Biochemist: A leucine sits among charged and polar side chains on the helices of our target, the cell division protein ZapA from Acidobacteriota.

The target sequence is: MSVKGQLRACQDFLMVGMRSVERSSSLNSEAGRVLRACMDLVEQLVRQSENVKAAEVETTLNVLNKAAAEIQADEASATAVVSALRNAVGRLQALRAEMKGGEVAPR

The starting nanobody is: QVQLQESGGGLVQAGGSLRLSCTTSGRISSILAMSWFRQAPGEEREFVGAILRSESKKYYADSVKGRFTISRDNAKNTFYLQMNSLKTEDTAVYYCAAVARPPDDSTEYRQYWGQGTQVTVSS

The predicted pose of the binder on its target:
């Protein structure tokens, strides 16, 4: 899967979580606010697409990973947010592995 | 244009403390995240911690949690890393990074990096 495809998949997982937050009216909860911040970080990577650098992926990956580990499960939307973040992390981990393979940036 | 400059690095004995500063140039009215990374010679760059704009939520790598604290002073456009109980394995070049909006022409966020500051912890 291409760099752009991996970043879009990451964004799609986060959108699933955001829809759950919206359905439960949890946009102003801690989980909802954290998810929005994480979506903004991923959106910035999507805009860079072929120009994204490994260090920028690493930044976003680490933030999402730690956010997923630290969200308190006190609302129905919190579980959906953690799941979305973990799925997005999986896509960023795959992208990082491909970039360490040395083929992604020159494209 | 946003520029980041780290300072406060140096030589410190194990068990000691050090505070790094990351000063941003220009007016920064929107920062999504600021983070610290470190890189020891021959190793890959390692995430240290981050602070998100949303409620100033803070995240730390397991290796530094409880010892390091991230803070910011918006009036001074300065971002801090307080490092306590330093260990020799904390020796590295420390970099700050930001996802921020430039002040002069854009609604788009971009990622910016500092030049790094050396921290050396002696036993």
């Amino acid at each position: 899967m291409s760099v752009k495809g991996q970043l879009r998949a990451c964004q799609d997982f986060l959108m699933v979580g955001m829809r759950s937050v919206e359905r439960s009216s949890s946009l102003n909860s801690e989980a909802g606010r954290v998810l929005r911040a994480c979506m903004d970080l991923v959106e910035q990577l999507v805009r860079q697409s072929e120009n994204v650098k490994a260090a920028e992926v690493e930044t976003t990956l680490n933030v999402l990973n730690k956010a997923a580990a630290e969200i308190q499960a006190d609302e129905a939307s919190a579980t959906a947010v953690v799941s979305a973040l973990r799925n997005a992390v999986g896509r960023l981990q795959a992208l990082r592995a491909e970039m360490k393979g040395g083929e992604v940036a020159p494209r | 244009q946003v520029q980041l400059q780290e300072s406060g690095g140096g030589l410190v004995q194990a068990g000691g403390s050090l505070r790094l500063s990351c000063t941003t140039s220009g007016r920064i009215s929107s920062i999504l995240a600021m983070s610290w990374f470190r890189q020891a010679p021959g190793e890959e760059r390692e995430f240290v911690g981050a602070i998100l704009r949303s409620e100033s939520k803070k995240y730390y790598a397991d290796s530094v949690k409880g010892r390091f604290t991230i803070s910011r002073d918006n009036a001074k456009n300065t971002f801090y890393l307080q490092m306590n109980s330093l260990k020799t394995e904390d020796t590295a070049v420390y970099y700050c990074a930001a996802v921020a909006r430039p002040p002069d022409d854009s609604t788009e966020y971009r990622q910016y990096w500092g030049q790094g500051t050396q921290v050396t912890v002696s036993s």

How do they meet?

Structural biologist: That leucine, target L41, lies against binder L32 in CDR1 and V99 in CDR3. CDR2 and the framework add packing and salt bridges. Numbering is sequential along each chain, not an antibody scheme. All the structures and binding effects we discuss are computed, and none is measured.

Biochemist: With the start as our reference, what does R110->T do in CDR3?

Structural biologist: It is predicted to be harmful, with some doubt. Arginine grazes target Q44, while threonine finds no lasting partner. Binder Y59 gains packing on target V63, so the contacts don't clearly explain a decline.

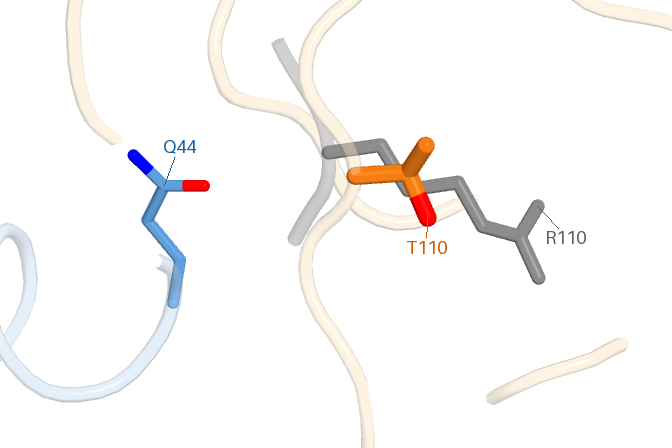
R110->T near target Q44, with the old side chain gray, the new one orange and target residues blue. Only one of the repeated predictions is pictured each time, with dashes for its possible hydrogen bonds; the text follows the consensus of the predictions, so the two can differ.

Biochemist: And L32->K in CDR1?

Structural biologist: That is predicted to be very harmful. Leucine rests against target D40 and L41, and with lysine the nanobody has no reliable placement. A charge probably suits L41 poorly, even with an aspartate beside it.

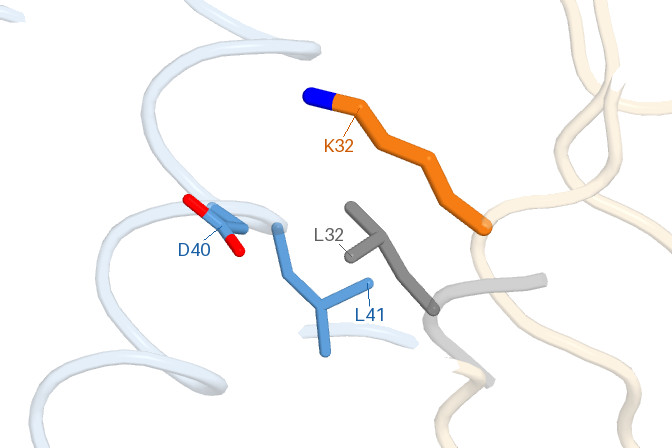
L32->K beside target D40 and L41.

Biochemist: What about L32->Y and A33->M, with Q111->Y in CDR3?

Structural biologist: Together they are predicted to be severely harmful. In the reference, binder L32 and, faintly, A33 meet target L41, while binder Q111 meets target E56. No dependable complex remains. Three larger side chains may crowd the interface, but none can be singled out.

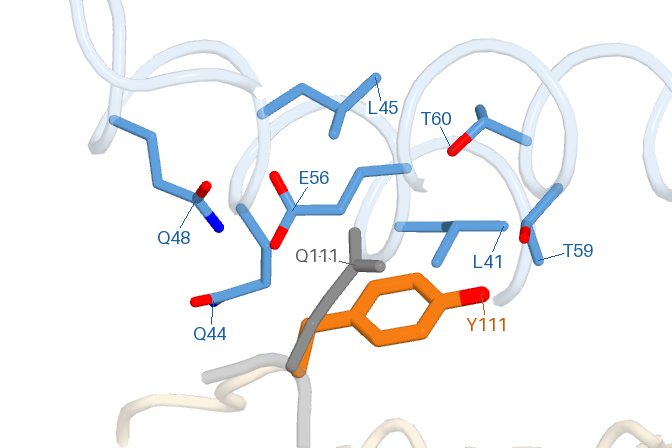
Q111->Y among target residues including Q48, E56 and T59.

Biochemist: How does Y59->R fare in CDR2?

Structural biologist: The prediction is strongly harmful. Tyrosine lies across target K66, A67 and E70, and arginine leaves the docking uncertain. The ring probably offers a broad packing surface that a flexible, charged chain cannot.

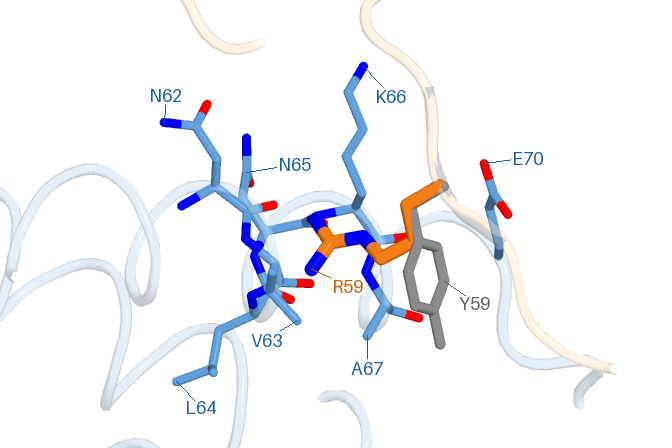
R110 aside, Y59->R is laid onto the earlier pose, near target V63, K66, A67 and E70.

Biochemist: Back in CDR3, what of R110->I?

Structural biologist: It is predicted to be harmless, with no gain, so the reference stays. As with threonine, the light touch on target Q44 goes and binder Y59 picks up target V63. These contacts don't explain why the two replacements differ.

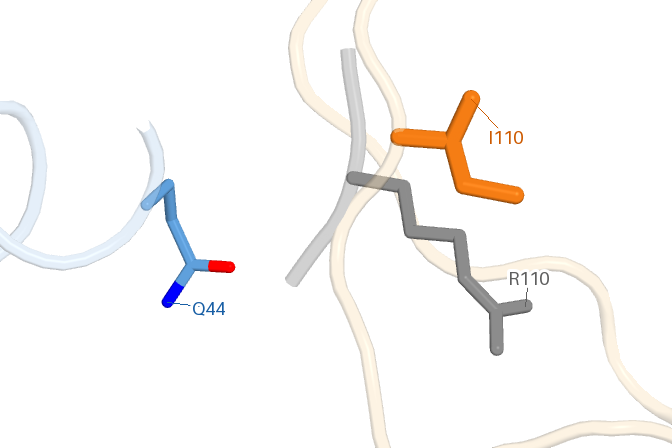
R110->I near target Q44.

Biochemist: Suppose S35->R in CDR1 joins S54->G and K57->M in CDR2?

Structural biologist: This design is predicted to be very harmful, and its placement is unresolved. Originally binder S35 brushes target T59, binder S54 brushes target R33 and V34, and binder K57 pairs with target E30. Methionine cannot keep that salt bridge, though arginine's bulk or glycine's flexibility could also matter.

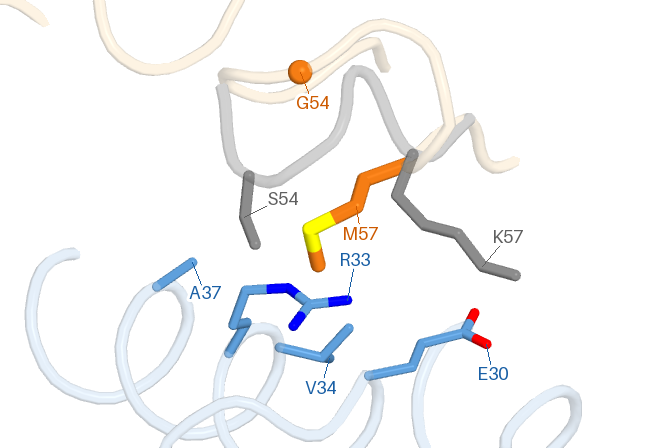
K57->M and S54->G laid onto the earlier pose, with target E30, R33, V34 and A37.

Biochemist: What does L52->A do in CDR2?

Structural biologist: It comes out as highly harmful in the prediction. Leucine covers target V63, and with alanine no convincing pose emerges. A methyl group is probably too short for that hydrophobic contact.

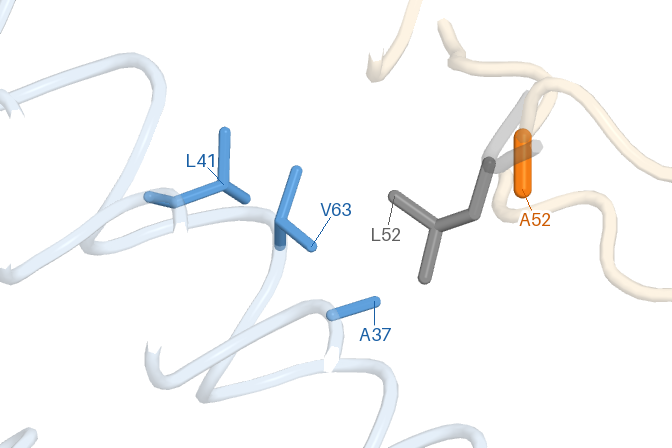
L52->A laid onto the earlier pose, with target A37, L41 and V63.

Biochemist: And S54->Q and Y59->K, plus E108->M in CDR3?

Structural biologist: The set is predicted to be very harmful. Binder S54 only skims target R33 and V34, as binder E108 does target R47. Losing the tyrosine's packing is a plausible reason the docking becomes unreliable, but this design doesn't isolate it.

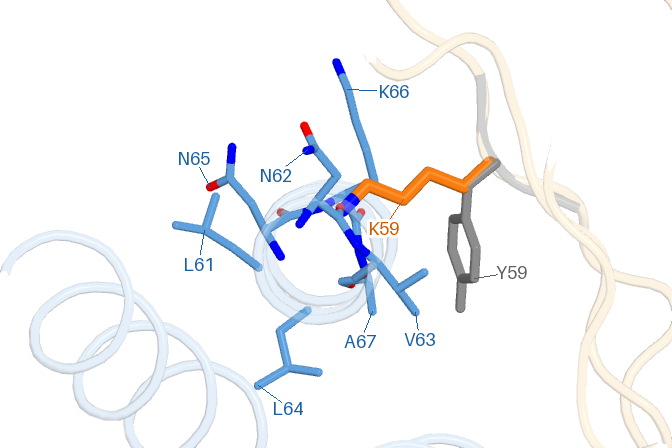
Y59->K laid onto the earlier pose, near target V63, K66 and A67.

Biochemist: How about Y109->T in CDR3?

Structural biologist: A large harmful effect is predicted. The tyrosine only grazes target Q44, yet threonine leaves no trustworthy pose. So faint a contact doesn't account for that.

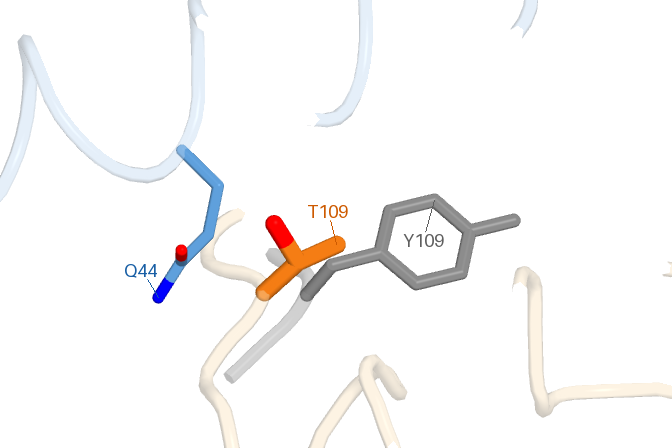
Y109->T laid onto the earlier pose, near target Q44.

Biochemist: And A100->R, in the same loop?

Structural biologist: It is predicted to be very helpful, and this design becomes the reference. Alanine has no stable contact, and arginine just reaches target Q44. The nanobody shifts, however, bringing its L32 against target Q44, its A33 against target L41 and its Y59 against target V63. The benefit may come from that reseating.

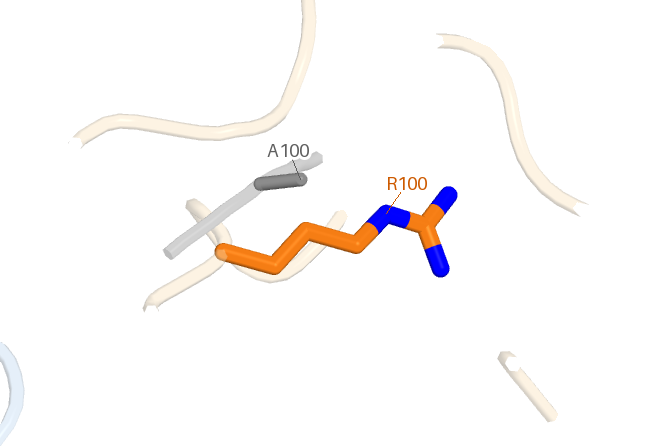
A100->R, with no target residue close enough to be drawn.

Biochemist: On that reference, what does A50->M do in CDR2?

Structural biologist: It is predicted to be severely harmful. Alanine lightly touches target V63, and methionine leaves the complex ill defined. There may be room for only a small side chain.

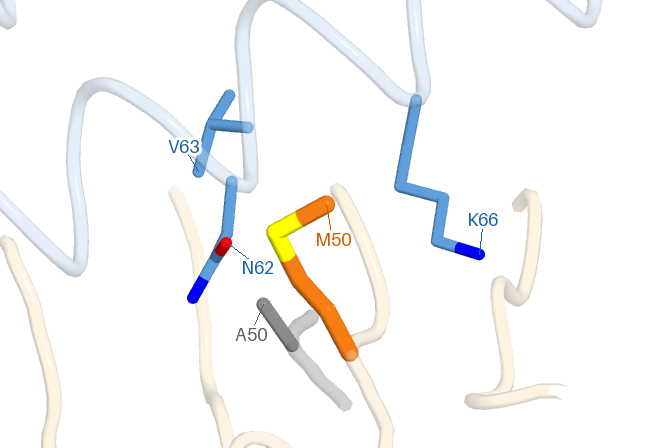
A50->M beside target N62, V63 and K66.

Biochemist: What about P102->E in CDR3?

Structural biologist: The prediction is again very harmful. Proline skims target Q44 and R47, whereas glutamate holds on to neither. The pose moves and binder L32 loses target Q44, suggesting that proline's rigidity helps shape the loop.

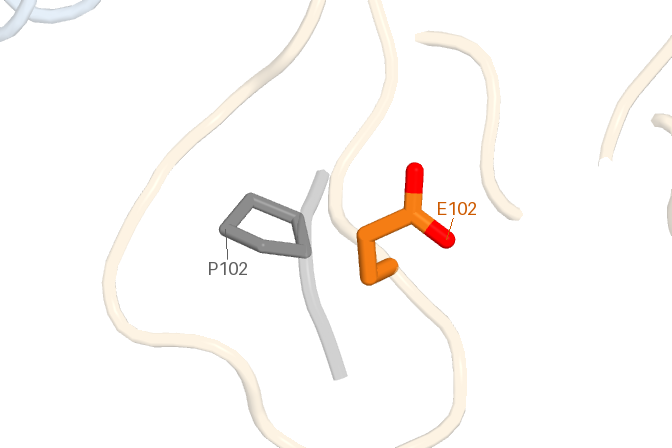
P102->E, with the old binder laid onto the new pose and no target residue close enough to be drawn.

Biochemist: And S106->Y, further along?

Structural biologist: That is predicted to be harmless, and it isn't carried forward. Serine's slight contact with target R47 disappears, while binder Q111 gains target T59. The ring has no steady target partner, which may be why it matters little.

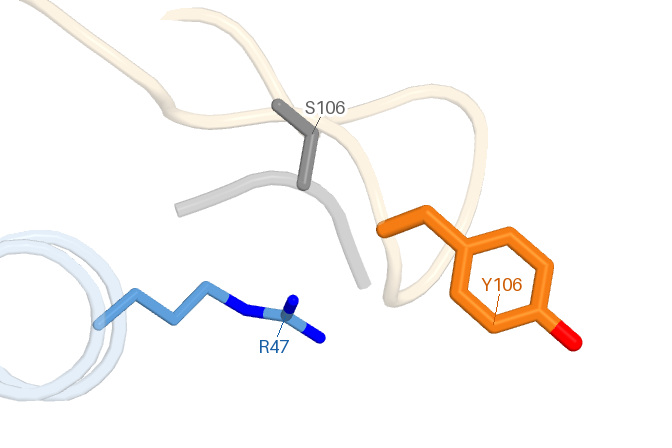
S106->Y near target R47.

Biochemist: What happens with L32->V, V99->H and D105->Q?

Structural biologist: They are predicted to be strongly harmful together. In the reference, binder L32 meets target D40 and Q44, binder V99 meets target L41 and Q44, and binder D105 forms a salt bridge with target R47. The variant has no reliable pose, and either altered packing or the lost charge could be responsible.

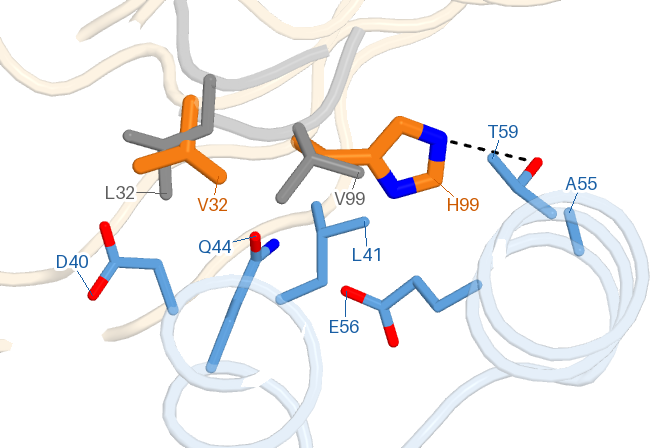
V99->H and L32->V near target D40, L41, Q44 and T59.

Biochemist: And K57->E alone?

Structural biologist: Reversing that charge is predicted to be very harmful. Lysine lies against target V34 and forms a salt bridge with target E30. Glutamate probably repels E30, and the docking becomes uncertain.

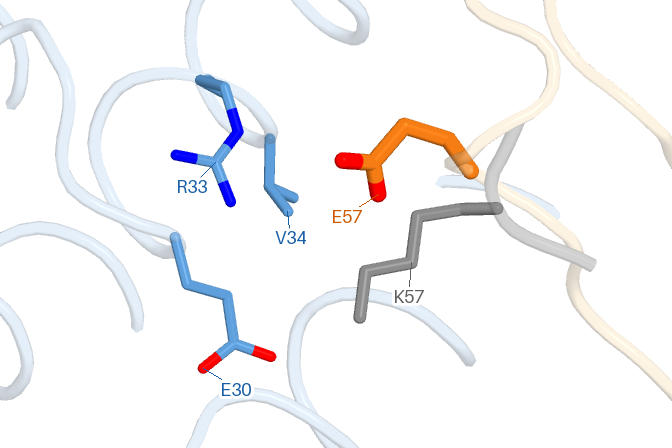
K57->E beside target E30, R33 and V34.

Biochemist: How does Y59->V compare with the reference?

Structural biologist: It is predicted to be highly harmful. Tyrosine now spans target V63, K66, A67 and E70, and valine gives no settled placement. Since arginine also fares badly, the ring's size and shape seem important.

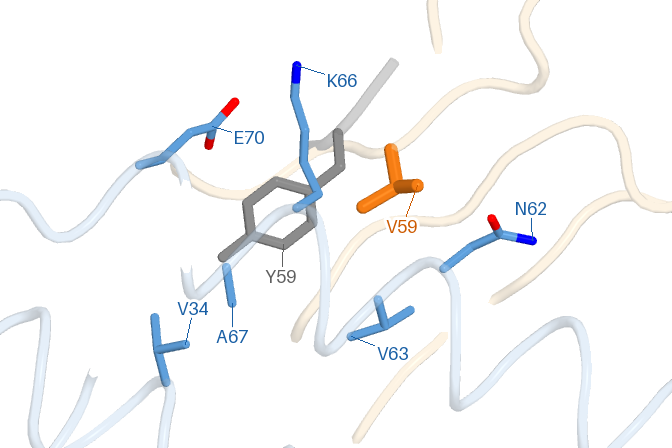
Y59->V near target V63, K66, A67 and E70.

Biochemist: What about R110->K?

Structural biologist: The swap is predicted to be harmless, leaving the reference unchanged. Here arginine has a salt bridge with target E56 and a hydrogen bond to the backbone of target N51, while lysine simply lies against target Q48 and E56. Binder L32 and V99 gain packing as F37 and W113 lose some, so the changes may balance.

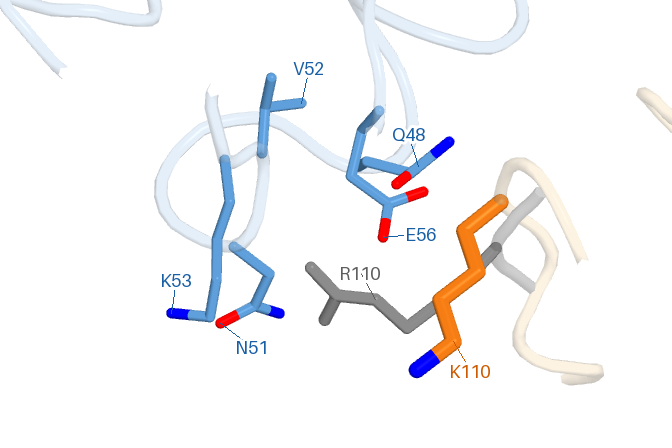
R110->K near target Q48, N51 and E56.

Biochemist: And next door, Y109->K?

Structural biologist: A large helpful effect is predicted, making this the reference. The tyrosine's backbone hydrogen bond with target Q48 goes, and lysine has no lasting target contact. But binder L32 gains target L41, and binder R110 packs against and hydrogen-bonds to target Q44. The benefit looks indirect, and given threonine's result on the earlier reference, merely removing the ring is unlikely to explain it.

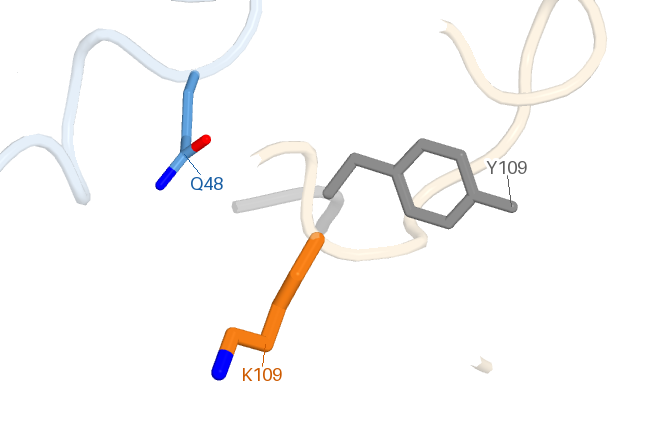
Y109->K near target Q48.

Biochemist: What of R53->V and E55->V in CDR2, with R100->N?

Structural biologist: The combination is predicted to be helpful and is kept. Binder position 53 has no steady contact either way, and position 100 still grazes target Q44. Binder V55 gives up the salt bridge with target R33 but still rests against it. Binder L52 gains target A37 and L41, and binder Q111 hydrogen-bonds to target Q48. Those gains may outweigh the lost bridge, though no single mutation can take the credit.

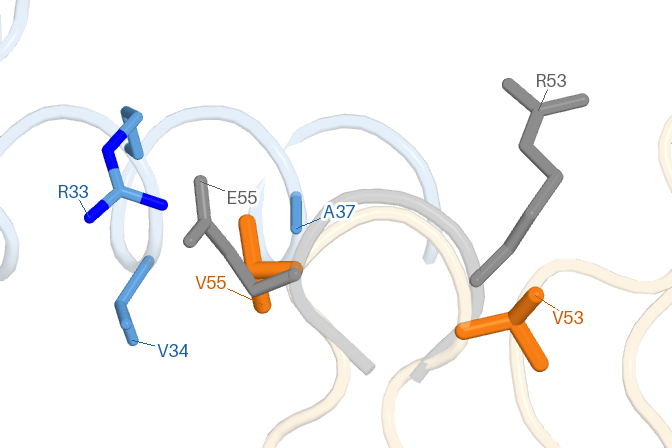
E55->V and R53->V near target R33, V34 and A37.

Biochemist: Which design is best overall?

Structural biologist: That one, predicted to be far better than the start. Its net changes are R53->V, E55->V, A100->N and Y109->K.

Its sequence is: QVQLQESGGGLVQAGGSLRLSCTTSGRISSILAMSWFRQAPGEEREFVGAILVSVSKKYYADSVKGRFTISRDNAKNTFYLQMNSLKTEDTAVYYCAAVNRPPDDSTEKRQYWGQGTQVTVSS

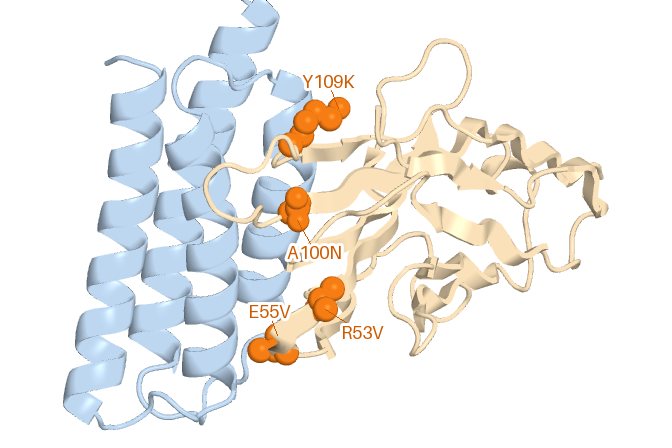
The whole final complex, with the target pale blue, the binder pale orange and side chains that differ from the start as orange spheres.

Biochemist: So what does this target want from a binder?

Structural biologist: The predictions favor hydrophobic packing around target L41 and V63, supplied by binder L32 and L52, with V99 alongside. They favor tyrosine at binder position 59, lysine at 57 facing target E30, a small residue at 50 and proline at 102. Framework salt bridges to target K66, E70 and K100 persist, though no mutation tests them.

In CDR3, they favor lysine at 109 and arginine over alanine at 100, apparently for better contacts elsewhere, while asparagine at 100 is supported only in combination. Binder positions 106 and 110 tolerate some change. The things to avoid are lysine at 32, a shortened side chain at 52, negative charge at 57, loss of the ring at 59, and threonine at 109 and probably at 110.